The target was a helix-turn-helix transcriptional regulator from Solobacterium moorei, possibly a single domain of the protein. Its binding site spanned several helices and their connecting loops, mixing charged side chains with small nonpolar patches.

Target sequence: MKINLLKYREQKNLTLAALSEMTGLGTGRLSEIETGVTSDPRISTIIKIADALDVTLDELVGRKRNKYD

Starting minibinder, 82 residues: PTRKELLDEAAEIIIAIGVALGDKEDPNFEENFPKRLRAKAKEMSDEEAYEVFKRKYLNFIDDPKADKEKLARLKELLELAQ

Predicted complex (target, then binder):
């Protein structure tokens, strides 16, 4: 699963350190998620990141529902 | 050394940096992170690995807790593997 963390945090001009403070997650964990090294972040982790970045879960995880778009 | 050998060494340095930083959410991070990174590195082409490891370098350079000597070595490896 590819997580679009870099895309959305850059849109907000946030460093991983700043996002770490906003979410309470370690920067090492955030880096692993951003680079795709981790294959199964917990849903609670994904929700914290999505909330901090003000995006939907689908946007963050890159899930496309249909080809209508 | 080959590009792959440089990137394999870069992966090990990234592992050492990440293990030292740890993760409060994962009590097994010291065991699990190296396995995940090595598995991911085997999936990637050399170009993909270069881009991922460059991103990890940029992420770690902003972290004041990250080992500066290891970061300098990682930078050298990435420049050679460019």
């Amino acid at each position: 699963m590819k997580i679009n963390l870099l895309k959305y945090r850059e849109q907000k001009n946030l460093t991983l350190a700043a996002l770490s403070e906003m979410t309470g997650l370690g920067t090492g964990r955030l880096s692993e998620i951003e680079t795709g090294v981790t294959s199964d972040p917990r849903i609670s982790t994904i929700i914290k990141i999505a909330d901090a970045l003000d995006v939907t879960l689908d946007e963050l995880v890159g899930r496309k529902r249909n080809k209508y778009d | 050394p080959t590009r792959k050998e440089l990137l394999d060494e870069a992966a090990e340095i990234i592992i050492a940096i990440g293990v030292a930083l740890g993760d409060k959410e994962d009590p097994n991070f010291e065991e699990n992170f190296p396995k995940r990174l090595r598995a991911k590195a085997k999936e990637m082409s050399d170009e993909e690995a270069y881009e991922v490891f460059k991103r990890k370098y940029l992420n770690f350079i902003d972290d004041p807790k990250a080992d500066k000597e290891k970061l300098a070595r990682l930078k050298e490896l990435l420049e050679l593997a460019q």

All structures and binding outcomes described here were computed, and none was measured. In the starting model, the binder met the target through its second and third helices and through loop residues 23, 25 and 63. Each trial was compared with the working design, the best sequence up to that point, and every mutation was in the binder.

Trial 1, p.Ala16Glu, was predicted to be neutral. Neither side chain at this first-helix position made lasting contact with the target, so the added charge apparently had no partner there. The mutation was not kept.

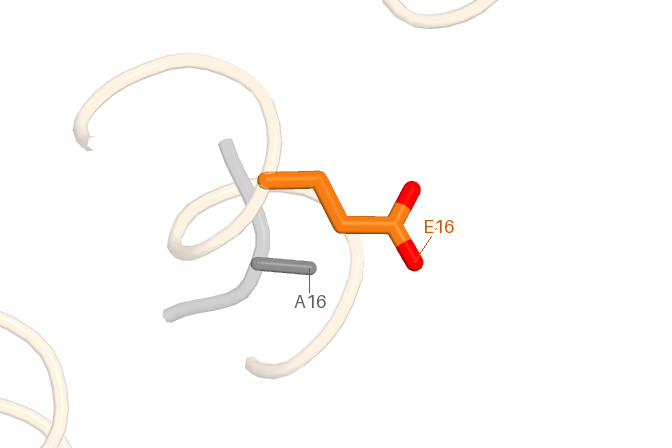
The p.Ala16Glu site, with the old side chain gray and the new one orange; target residues, blue in close-ups, are too distant to appear here. Throughout, dashed lines are the polar contacts of just the one model drawn; the text counts only contacts that most of the models share.

Trial 2 combined p.Glu25Tyr/p.Leu37Trp/p.Arg55Gln and was predicted to be deleterious. Binder Glu25 had formed a salt bridge with target Lys48, Leu37 had rested against target Val37, and Arg55 had paired with target Glu10. The variant could not be placed reliably on the target. Lost charge pairs or the bulk of tryptophan might have been responsible.

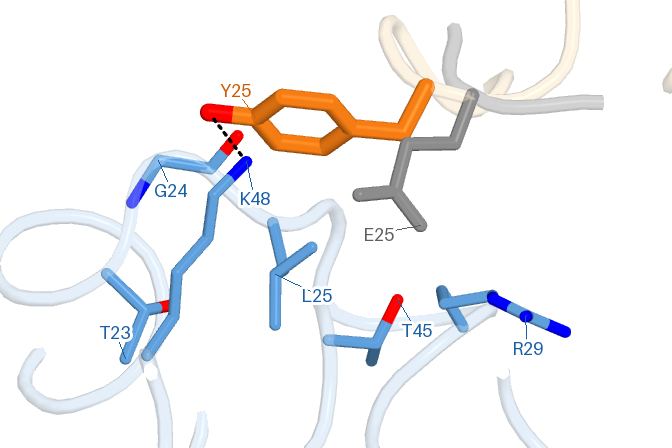
The p.Glu25Tyr site with target Leu25, Arg29, Thr45 and Lys48.

For p.Asp23Tyr, in trial 3, the prediction was neutral. The binder's loop aspartate had touched target Arg29, and tyrosine touched both Arg29 and neighboring Gly28. The ring seemed to fit without offering an advantage, and aspartate stayed.

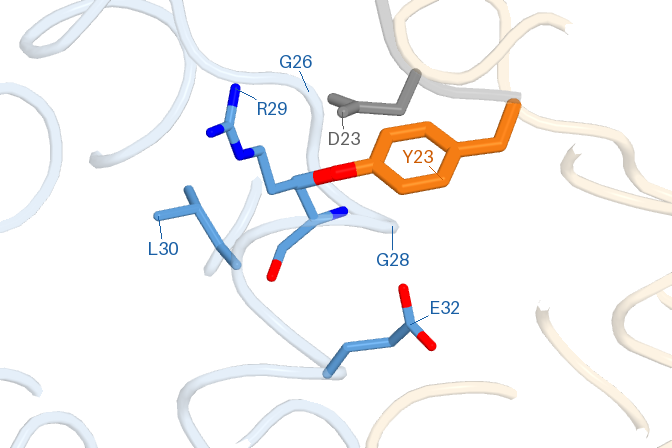
The p.Asp23Tyr site with target Gly26, Gly28 and Arg29.

At the same position, p.Asp23Arg was predicted to be deleterious in trial 4. No dependable binding arrangement emerged. Since uncharged tyrosine had been tolerated, repulsion from target Arg29 was a likelier cause than the loss of the acid alone.

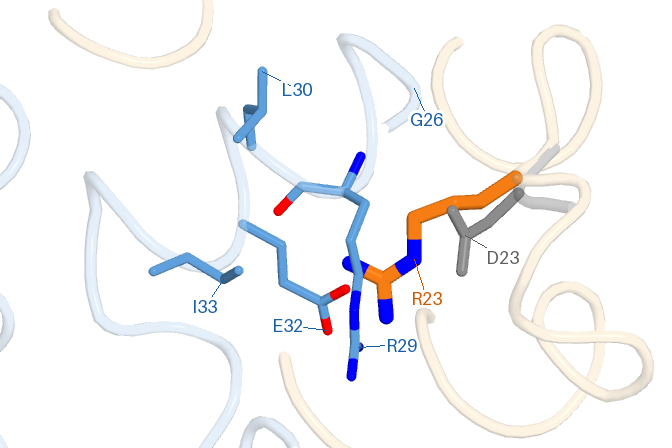
The p.Asp23Arg variant laid onto the earlier pose, with target Gly26, Arg29 and Glu32.

Trial 5 introduced p.Glu25Met/p.Phe33Arg/p.Arg55Tyr, with a deleterious predicted effect. It removed the binder's charged partners for target Lys48 and Glu10, along with the second-helix ring that had lain against target Glu32. The modelled complex was too uncertain to reveal new contacts, and no single mutation could be blamed.

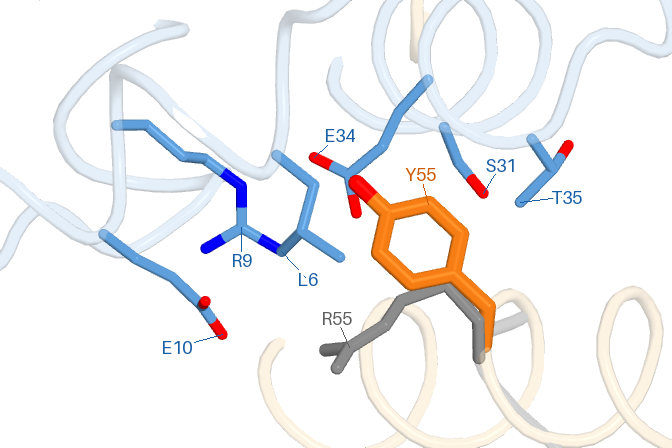
The p.Arg55Tyr site overlaid on the earlier pose, with target Leu6, Arg9, Glu10 and Thr35.

In trial 6, p.Phe29Tyr/p.Arg36Leu/p.Asn59Gln was predicted to be deleterious. Binder Phe29 had only grazed target Glu32, whereas Arg36 had formed a salt bridge with it, and Asn59 had hydrogen-bonded to target Arg9, Ser31 and Glu34. Leucine lacks a charge, and the longer glutamine may have misplaced its amide, but there was no trustworthy complex in which to check either explanation.

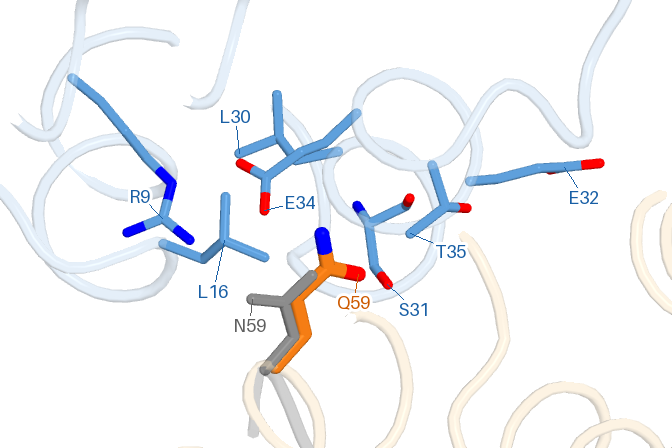
The p.Asn59Gln site overlaid on the earlier pose, with target Arg9, Leu16, Ser31 and Glu34.

Trial 7, p.Asp23Leu/p.Asp62Ile/p.Asp63Asn, gave a deleterious prediction. The three binder aspartates had respectively touched target Arg29, brushed Thr15 and hydrogen-bonded to Thr27. Removing three negative charges together may have spoiled the electrostatic match, although the variant's placement was too doubtful to tell.

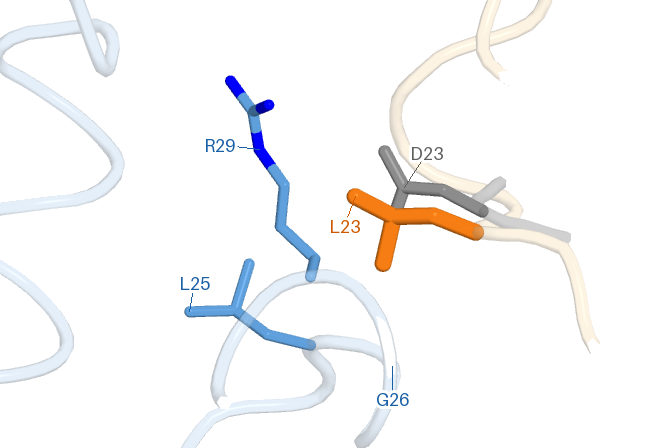
The p.Asp23Leu site overlaid on the earlier pose, with target Leu25, Gly26 and Arg29.

The single mutation p.Arg36Val, in trial 8, was predicted to be deleterious. Despite lying near the like charge of target Arg29, this binder arginine had paired with target Glu32 and leaned on Thr38. With valine, no reliable complex was found. Its short, branched side chain cannot form a salt bridge and suits helices poorly, and either property could have mattered.

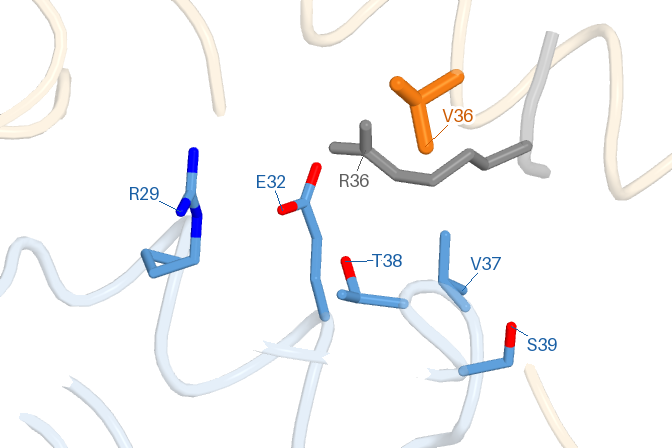
The p.Arg36Val site with target Arg29, Glu32 and Thr38.

Trial 9 made p.Asn59His, still in the starting sequence, and was predicted to be strongly beneficial. On the third helix, histidine kept the hydrogen bonds to target Ser31 and Glu34 and the packing against Leu16 and Ser31. It gave up the bond to target Arg9 but also packed against Glu34. The imidazole ring probably filled this site better while still offering polar atoms. Elsewhere, binder Lys24 gained a backbone-to-backbone hydrogen bond with target Gly24, and binder Phe33 reached target Gly28. This variant became the working design.

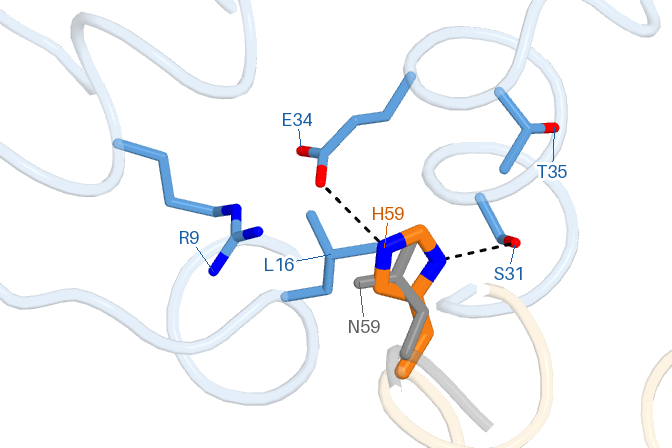
The p.Asn59His site with target Arg9, Leu16, Ser31 and Glu34.

For p.Gly22Gln/p.Asp23Leu/p.His59Asn, in trial 10, the prediction was strongly deleterious. Binder Gly22 had skimmed target Gly26, while Asp23 had by now acquired a hydrogen bond to that glycine's backbone and a salt bridge with target Arg29. The variant had no convincing placement. Undoing the histidine plausibly explained much of the decline, though leucine's inability to make either polar contact may have added to it.

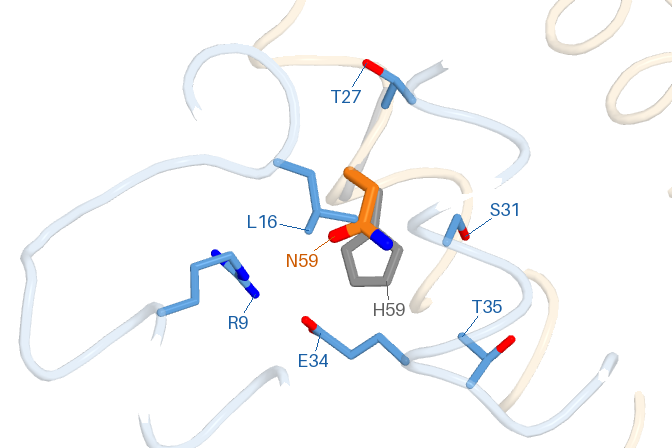
The p.His59Asn site overlaid on the earlier pose, with target Leu16, Ser31 and Glu34.

Trial 11, p.Ile13Val, was predicted to be strongly deleterious. Neither residue at this first-helix position made persistent target contact, so direct interactions did not explain the result. Binder Asp23, however, lost its hold on target Gly26 and Arg29. Removing one methyl group may have altered the binder's internal packing and shifted that loop.

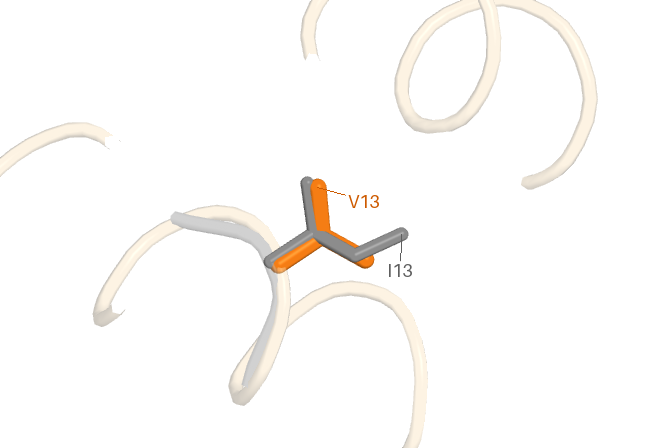
The p.Ile13Val site, with the old binder laid onto the new pose and no target residue near enough to draw.

In trial 12, p.Thr2Ser/p.Asn32Glu/p.Lys56Phe was predicted to be beneficial. Binder positions 2 and 32 had no stable target contact before or after. On the third helix, Lys56 had hydrogen-bonded to target Ser31 and Thr35, whereas phenylalanine lay across Ser31, Glu32, Thr35 and Val37. Covering the nonpolar parts of this patch was a plausible source of the gain, although that mutation was never tested alone. All three were carried forward.

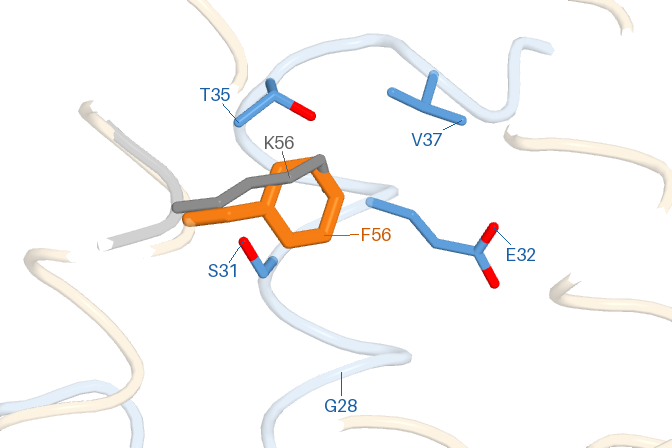
The p.Lys56Phe site with target Ser31, Glu32, Thr35 and Val37.

Trial 13 tested p.Gly22Glu, whose predicted effect was neutral. Both loop residues made only glancing contact with target Gly26, and the new carboxylate found no partner on the target. Glycine was retained.

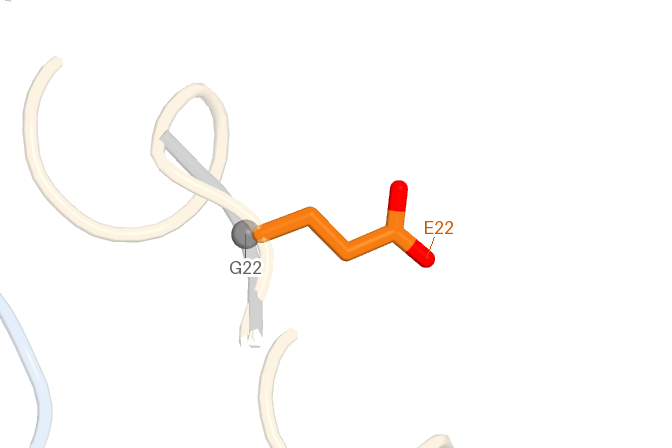
The p.Gly22Glu site, with no target residue close enough to be drawn.

In trial 14, p.Asp26Glu was predicted to be beneficial. The longer loop side chain kept its salt bridge with target Arg29 but no longer packed against it. Next door, binder Glu25 lost its salt bridge with target Lys48 and gained hydrogen bonds to Ser44 and Thr45, including the latter's backbone. The extra methylene may have let the loop settle differently while preserving the charge pair. The mutation joined the working design.

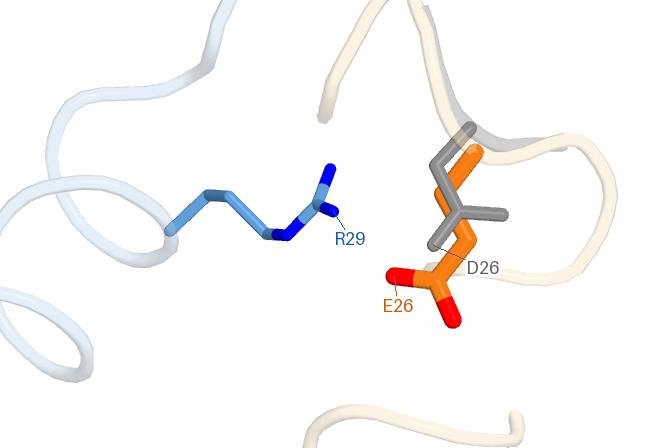
The p.Asp26Glu site with target Arg29.

Trial 15, p.Asp23Ala/p.Lys40Ile/p.Lys65Asn, returned a strongly deleterious prediction. Alanine lost the salt bridge to target Arg29 and the hydrogen bond to Gly26, while asparagine lost the salt bridge to target Glu21. Isoleucine preserved the contact with target Val37. Binder Lys24 also let go of target Gly24, suggesting that weakened loop anchoring contributed, though the individual effects were not separated.

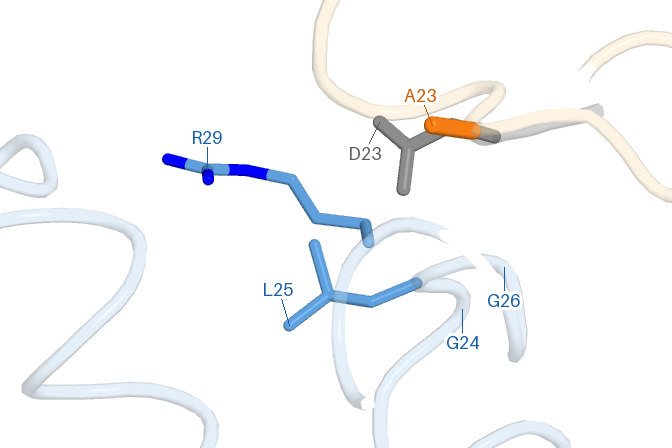
The p.Asp23Ala site with target Gly24, Leu25, Gly26 and Arg29.

In trial 16, p.Arg55Leu was predicted to be neutral. Leucine maintained the third helix's packing against target Thr35 but gave up the arginine's salt bridge, by then made with target Glu34. That charge pair appeared dispensable in this setting. The mutation was not adopted.

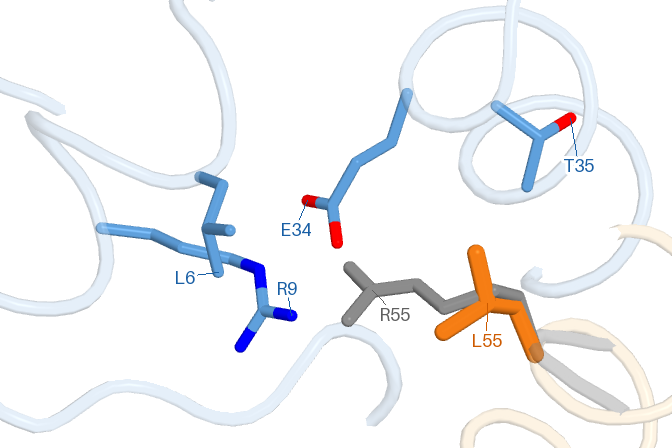
The p.Arg55Leu site with target Leu6, Arg9, Glu34 and Thr35.

The best design was therefore the one from trial 14, carrying p.Thr2Ser/p.Asp26Glu/p.Asn32Glu/p.Lys56Phe/p.Asn59His. Together these mutations were predicted to be strongly beneficial relative to the start, and the interface was modelled with confidence.

Final sequence: PSRKELLDEAAEIIIAIGVALGDKEEPNFEEEFPKRLRAKAKEMSDEEAYEVFKRFYLHFIDDPKADKEKLARLKELLELAQ

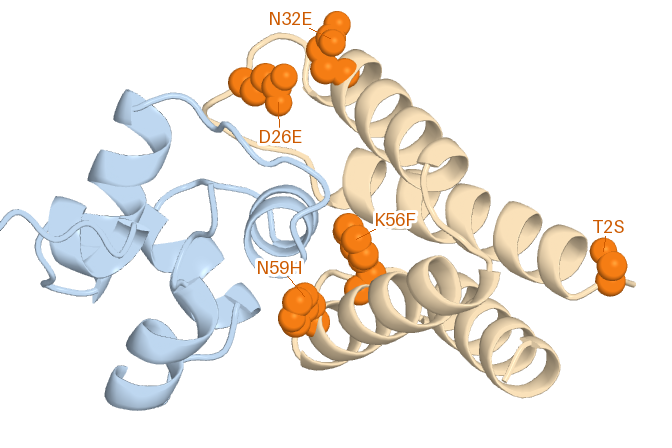
The final complex, with the target pale blue, the binder pale orange and side chains that differ from the start as orange spheres.

Overall, the predictions favored two rings on the binder's third helix: histidine at 59, packing and hydrogen-bonding at target Ser31 and Glu34, and probably phenylalanine at 56, covering the patch around target Thr35 and Val37. They also favored an acidic binder loop, with Asp23 and Glu26 facing target Arg29 and Glu25 bonding to target Ser44 and Thr45. Arginine was preferred at binder position 36, opposite target Glu32, whereas position 55 accepted either arginine or leucine. The predictions argued against placing a positive charge at binder position 23, removing several polar contacts at once, or trimming binder Ile13 to valine, even though that residue lay outside the interface.